Binding an exposed sheet on a ribonuclease P protein

A surface that mixes aromatic rings, charged side chains and exposed backbone asks a partner to exclude water from the rings while leaving every polar group satisfied. The protein component of ribonuclease P from an unclassified Candidatus Riflebacteria bacterium presents such a surface, with phenylalanines and arginines interspersed along its β-strands and the adjoining helices. All structures and binding outcomes described here come from computation, and none is an experimental measurement.

The target sequence is: MSVGNPQDSGRATLRAHSEFQRVFKEGTRFFRDGLGFCVRKASGISFRFGLSVPRRFGNAVLRNRLRRRIKEVIRHSSVLPESAELVICVNRPCAQFTFASLQAVCEWAFARVTRMRVIEPVAA

The starting design, a minibinder of 93 residues, is: QPPRRLVIEIRLGPRVRLILSADDRDLAGAVEFFRFLFGERGAELLDEAFEEARRELRRDPERFERRLRRELRRGPFDELGIRDIEVSVSEED

In silico complex, binder last:
């Protein structure tokens, strides 16, 4: 019997600075509707995500609310990518997003990432 | 008066692609994303290019493309080894 890790119950997040840097350094970057997406696709990894919400875009209350809303979009999405690490970067004041706009742009991005083929698995 | 759904696509090498509509919030957001990716000089470059060319975007999209491409080629991207810079403006429904 093993003790389950609550953090692995479907909310795998990037935590360490080096994990964010790997996505920024190696990933493909695209932008739409105020959100930037940095994506690293590789065989043998599970989906993980991180959020970047710079302080210039809102106070702590507004930034935490936006993080929670994005996490809710991820939690309920039926199109989450596989074999990807994703950093979602906020590029507009937090108050300018509605839940509907976040959902629309994130779902567009997730579908796009899903259609990106994993770089052909290398036998290793 | 046809609908004006102008979309600006900017590609910087094989890994960076921005797709934005030609409206003030999307342009400002793109500048902020450049700041995140390339620092203050990149943001200032794009912001200045957008500010100067905004009216031309709707009147002369090809001139907007050429000007934006020229400005991007003068920026820090050359120093970062980014040689493949593409800009296009298209109409989208």
């Amino acid at each position: 019997m093993s003790v389950g890790n609550p953090q692995d119950s479907g909310r795998a997040t990037l935590r360490a600075h080096s994990e964010f840097q790997r996505v920024f350094k190696e990933g493909t970057r695209f932008f739409r509707d105020g959100l930037g997406f940095c994506v690293r696709k590789a065989s043998g990894i599970s989906f993980r995500f991180g959020l970047s919400v710079p302080r210039r875009f809102g106070n702590a209350v507004l930034r935490n609310r936006l993080r929670r809303r994005i996490k809710e979009v991820i939690r309920h999405s039926s199109v989450l990518p596989e074999s990807a690490e994703l950093v979602i970067c906020v590029n507009r004041p937090c108050a300018q997003f509605t839940f509907a706009s976040l959902q629309a742009v994130c779902e567009w991005a997730f579908a796009r990432v899903t259609r990106m083929r994993v770089i052909e698995p290398v036998a290793a | 008066q046809p609908p004006r759904r102008l979309v600006i696509e900017i590609r910087l090498g094989p890994r960076v692609r921005l797709i934005l509509s030609a409206d003030d919030r999307d342009l400002a957001g793109a500048v902020e994303f450049f700041r995140f990716l390339f620092g203050e000089r990149g943001a200032e470059l794009l912001d200045e290019a957008f500010e100067e060319a905004r009216r031309e975007l709707r009147r002369d999209p090809e001139r907007f493309e050429r000007r934006l491409r020229r400005e991007l080629r003068r920026g820090p991207f050359d120093e970062l080894g980014i040689r493949d810079i593409e800009v296009s403006v298209s109409e989208e429904d």

The binder's second strand pairs with a target strand through backbone hydrogen bonds to Arg29 and Phe31. Its first helix lies across the neighbouring surface, reaching the target's Phe24, Phe57 and Asn91. Each variant makes one substitution in the incumbent, the best binder so far, and is judged against it.

The first variant changes leucine 18 to tryptophan, at a position in the pairing strand that rests against target Phe31. It is far less likely to bind, by the model, and has no reliable placement on the target. The indole is probably too bulky for the space that leucine fills.

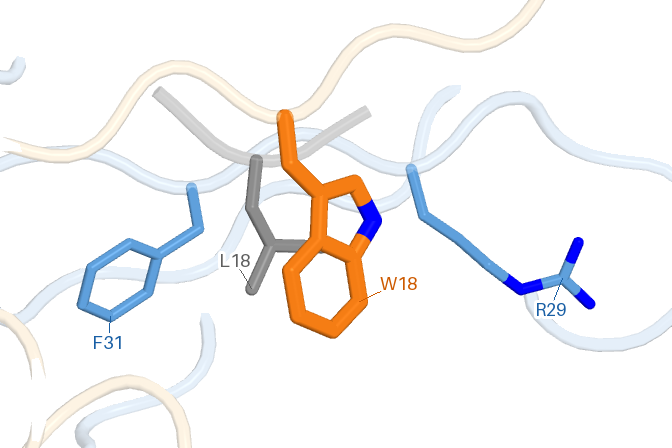
Leucine 18 to tryptophan, with the old side chain in gray, the new one in orange and target Arg29 and Phe31 in blue. Dashes in these pictures mark polar contacts in a single prediction; some don't hold up in repeat predictions, and the text doesn't count them.

Arginine 17 to phenylalanine alters the adjacent residue, which makes backbone hydrogen bonds to target Arg29 and Phe31 while holding its positive charge near target Arg112. The variant is predicted to bind more tightly and becomes the incumbent. Phe17 lies against target Arg29 and keeps the backbone pairing with it, while the binder's Leu18 and Ile19 also gain contacts with that arginine. Relief of charge repulsion is a likely reason, perhaps helped by the ring's broad contact surface.

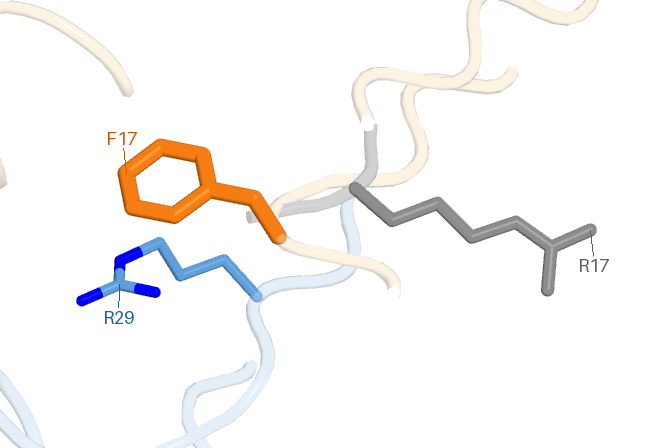
Arginine 17 to phenylalanine, shown with target Arg29.

Further along the strand, leucine 20 to arginine replaces another side chain that touches target Phe31. The result is a much poorer predicted binder, with no dependable bound structure. A charged group is presumably costly to bury where leucine offers the ring a nonpolar neighbour.

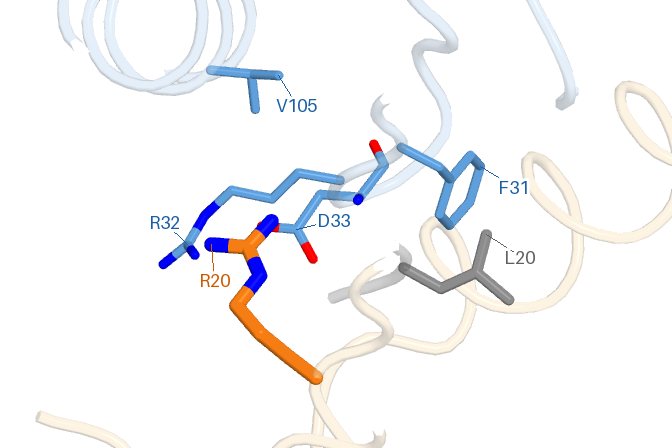
Leucine 20 to arginine, near target Phe31, Arg32, Asp33 and Val105.

In the first helix, arginine 35 to lysine exchanges one cation for another close to target Arg56. This substitution is predicted to be very harmful. Lys35 makes no lasting target contact. The binder's Asp26 gains contacts, but its Phe33 loses target Phe30 and Cys38, and its Phe36 loses target Ser52, which suggests that the helix sits less well.

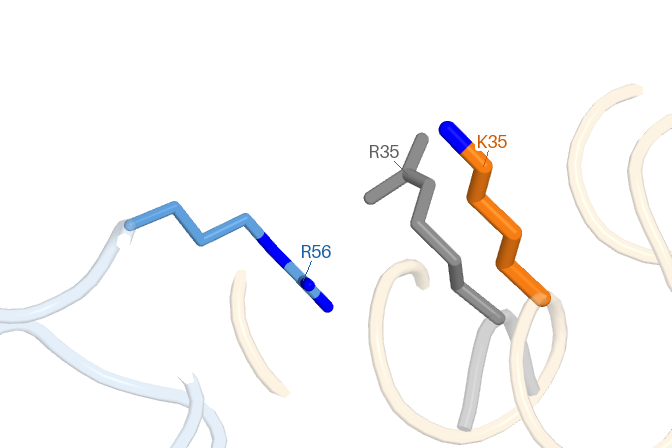
Arginine 35 to lysine, beside target Arg56.

Glycine 29 to arginine adds a long side chain where the helix only grazes target Phe31 and Asn91. By the model, binding becomes far less likely, and no convincing complex emerges. The absence of a side chain may be what lets the helix approach so closely.

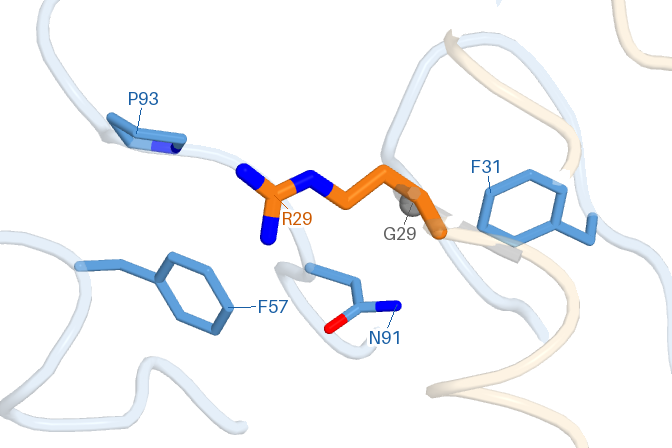
Glycine 29 to arginine, among target Phe31, Phe57, Asn91 and Pro93.

Phenylalanine 36 to isoleucine replaces a ring that contacts target Phe24, Ser52 and Cys89. The variant is predicted to bind much more weakly, and its position on the target is uncertain. Isoleucine is also hydrophobic, but its shorter, branched shape probably cannot span the same surface.

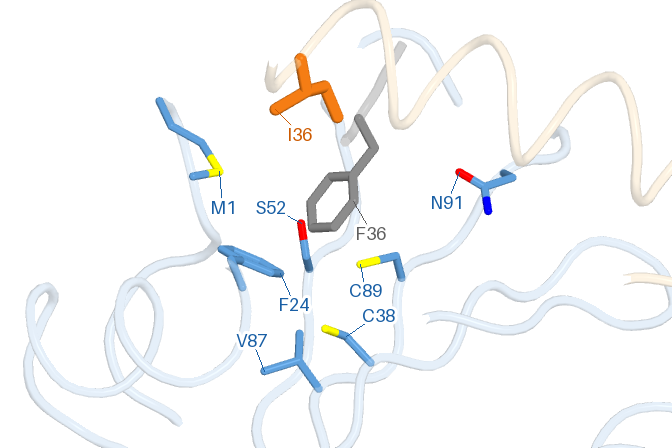
Phenylalanine 36 to isoleucine, with target residues including Phe24, Cys38, Ser52 and Cys89.

Alanine 30 to arginine changes a helix position whose methyl group sits against target Phe31. Predicted binding is far weaker. Arg30 only brushes the ring, and the binder shifts, gaining a salt bridge from its Glu9 to target Arg112 while its Phe17 and Leu18 lose their packing against target Arg29. The long side chain appears not to fit the original arrangement.

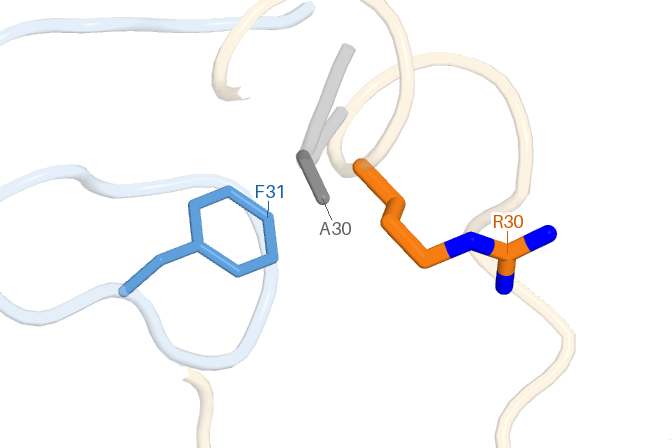
Alanine 30 to arginine, next to target Phe31.

Alanine 30 to aspartate puts a shorter side chain of opposite charge at that same contact with target Phe31. It too is a much poorer predicted binder, and the model cannot place it with confidence. Together, the two variants suggest that this position needs to be small and nonpolar.

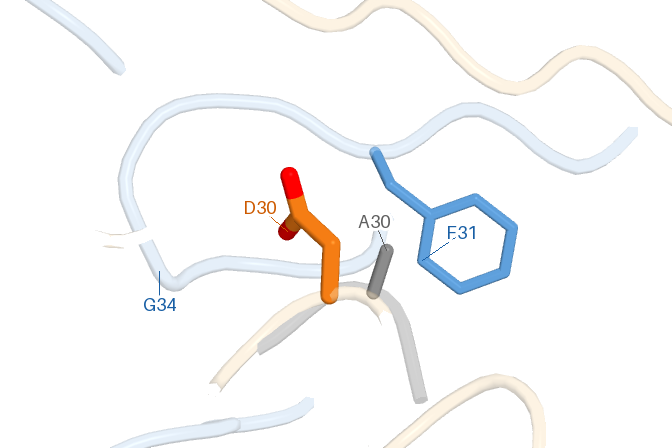
Alanine 30 to aspartate, with target Phe31 and Gly34.

Near the binder's C-terminus, glutamate 92 to alanine replaces a loop residue that forms a salt bridge with target Arg32. The variant is far less likely to bind, by the model, and lacks a well-defined complex. The ion pair may help hold the binder in place, although that contact alone hardly explains so large an effect.

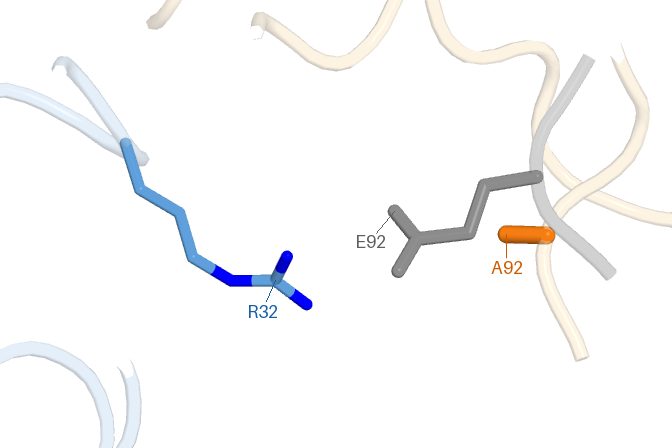
Glutamate 92 to alanine, beside target Arg32.

Phenylalanine 33 to isoleucine acts at the centre of the interface, where the residue touches target Arg29, Phe30, Phe31, Gly36, Cys38, Cys89 and Asn91. The substitution is predicted to be severely harmful, leaving no trustworthy bound structure. A smaller, branched side chain probably leaves much of this surface uncovered.

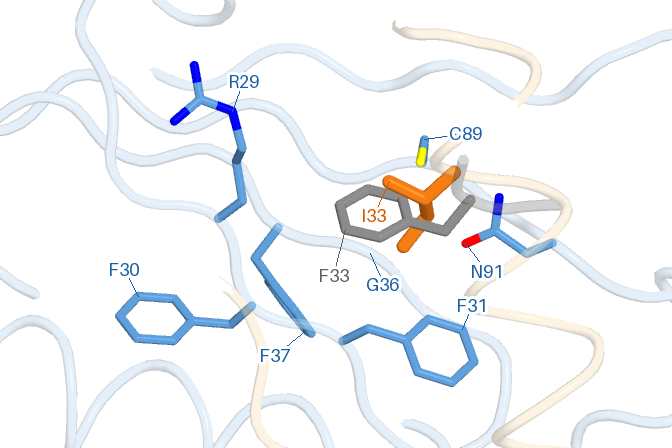
Phenylalanine 33 to isoleucine, with target residues including Phe30, Phe31, Gly36 and Asn91.

Back in the strand, isoleucine 19 to aspartate changes a residue that pairs with the backbone of target Arg29 and Phe31 and touches target Phe30. This variant is a better predicted binder and takes over as the incumbent, with Phe17 retained. Asp19 keeps the pairing with target Phe31, meets target Trp108 and forms a salt bridge with target Arg112. Elsewhere, the binder's Arg15 regains a backbone bond to target Arg29, and its Arg5 loses contact with target Arg32 and Asp33. The new charge pair plausibly accounts for the gain.

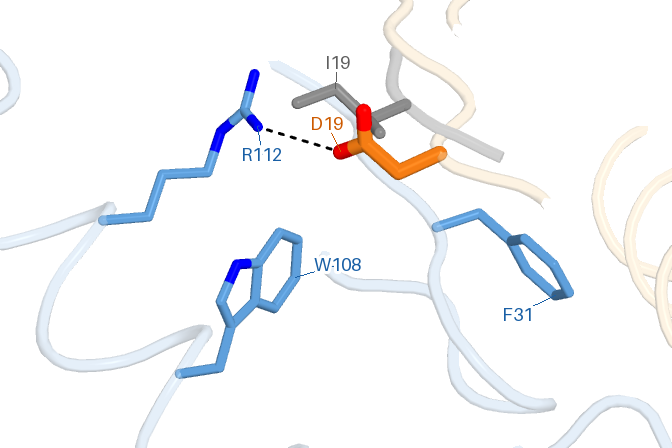
Isoleucine 19 to aspartate, shown with target Phe31, Trp108 and Arg112.

Serine 21 to proline alters a strand residue with no persistent target contact. The variant is predicted to bind far more weakly. Pro21 touches target Arg32, but the binder's Phe33 loses a hydrogen bond to target Asn91, and its Arg25 no longer rests on target Arg92. Proline lacks an amide hydrogen and restricts the backbone, so it may distort the strand and the nearby helix.

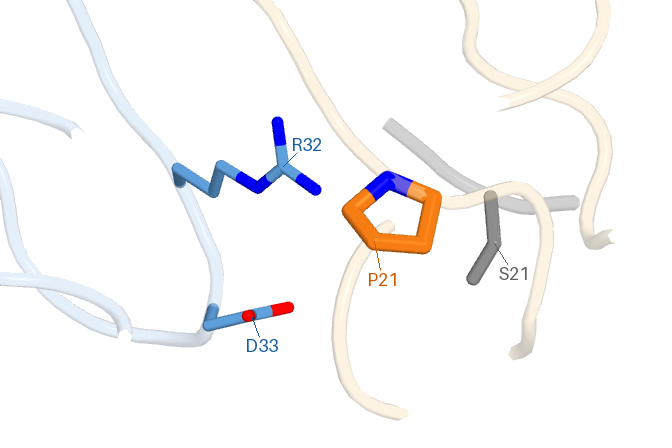
Serine 21 to proline, near target Arg32 and Asp33.

Phenylalanine 33 to methionine puts a flexible chain in place of the ring lying among target Phe31, Gly36, Cys89 and their neighbours. By the model, this variant is much less likely to bind, and its placement is unresolved. Since neither methionine nor isoleucine serves, the position seems to require the size and flatness of the ring.

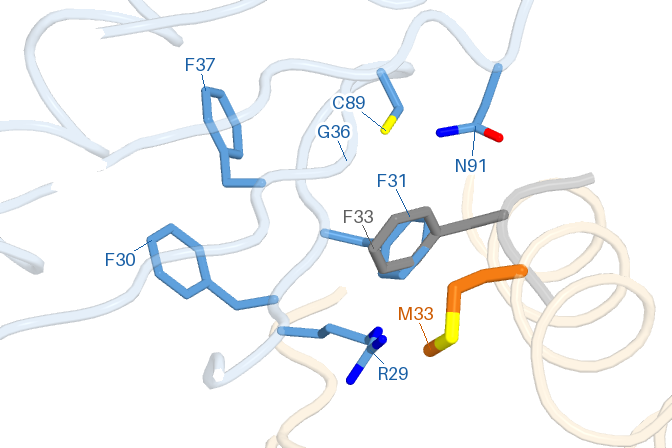
Phenylalanine 33 to methionine, with target residues including Arg29, Phe31, Gly36 and Cys89.

Leucine 27 to methionine changes a first-helix residue that does not steadily touch the target. The substitution is predicted to be harmful. Met27 also stays clear of the target, yet the binder's Leu20 loses target Phe31 and its Phe33 loses target Cys38. Altered packing within the binder may be passed on to the interface.

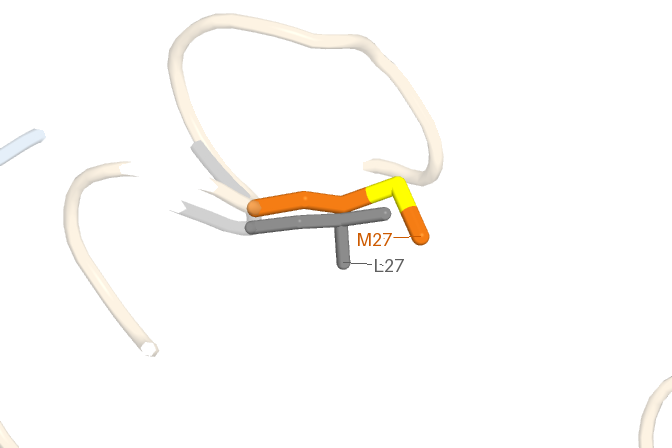
Leucine 27 to methionine, with no target residue near enough to be drawn.

Glutamate 44 to arginine reverses a charge in the second helix, again at a position without sustained target contact. Predicted binding weakens. Arg44 finds no target partner, while the binder's Phe33 loses target Cys38 and Cys89 and its Phe36 picks up the former. The contacts do not show why this follows.

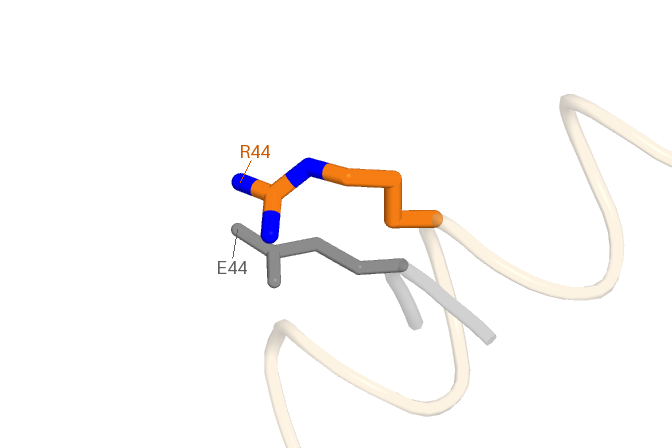
Glutamate 44 to arginine, with no target residue within drawing range.

Aspartate 19 to glutamine puts a neutral amide at the position that touches target Trp108 and pairs with the charge of target Arg112. The variant is a poorer predicted binder. Gln19 keeps the tryptophan contact and the backbone bond to target Phe31, and adds a hydrogen bond to target Arg32, but the salt bridge is gone. Aspartate's advantage over both isoleucine and glutamine points to its charge.

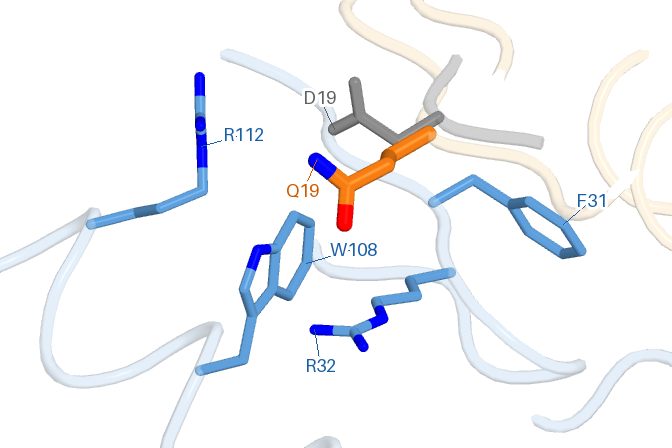
Aspartate 19 to glutamine, among target Phe31, Arg32, Trp108 and Arg112.

Glutamate 32 to phenylalanine replaces a helix residue that forms a salt bridge with target Arg56 and touches target Phe57 and Asn91. It is predicted to be strongly harmful. The ring contacts the same residues but cannot form the ion pair, and the binder's Asp19 switches from target Arg112 to target Arg32. Nonpolar contact apparently does not make up for the lost charge complementarity.

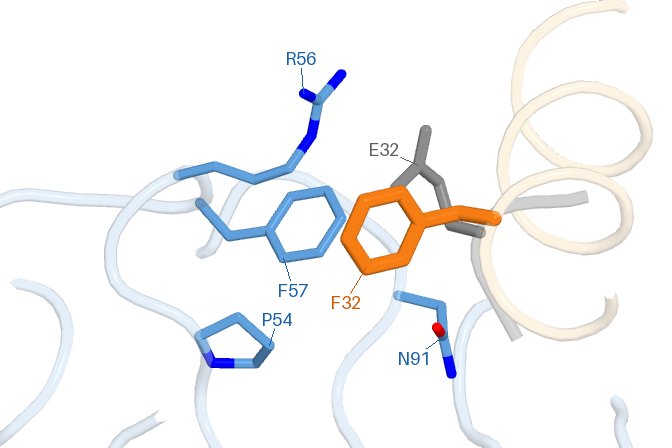
Glutamate 32 to phenylalanine, with target Pro54, Arg56, Phe57 and Asn91.

The best design carries arginine 17 to phenylalanine and isoleucine 19 to aspartate. It is a far better predicted binder than the starting design, and its interface is modelled with confidence.

Its sequence is: QPPRRLVIEIRLGPRVFLDLSADDRDLAGAVEFFRFLFGERGAELLDEAFEEARRELRRDPERFERRLRRELRRGPFDELGIRDIEVSVSEED

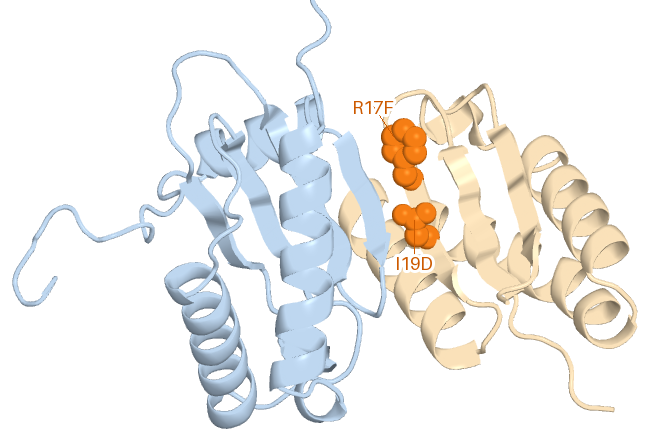
The final complex, with the target in pale blue, the binder in pale orange and the substituted Phe17 and Asp19 as orange spheres.

The predictions favor a binder that pairs a strand with the backbone of target Arg29 and Phe31 and covers the adjacent surface with closely fitted nonpolar groups. The binder's Leu18, Leu20 and Ala30 gather around the target's Phe31 ring, its Gly29 leaves room for the helix, and its Phe33 and Phe36 supply aromatic faces. The target's arginines are best met by acids, with binder Asp19 at Arg112 and binder Glu32 at Arg56, and Glu92 is also worth keeping in the binder. At binder position 17, phenylalanine is preferred to arginine, and in the final model it lies against target Thr28, Phe30 and Arg112.

The predictions disfavor added bulk or charge in the side chains around target Phe31, aliphatic replacements for the binder's Phe33 and Phe36, removal of the paired acids, and proline in the pairing strand. They also favor leaving the binder's Leu27, Arg35 and Glu44 as they are, since even conservative or peripheral substitutions can loosen the modelled central contacts.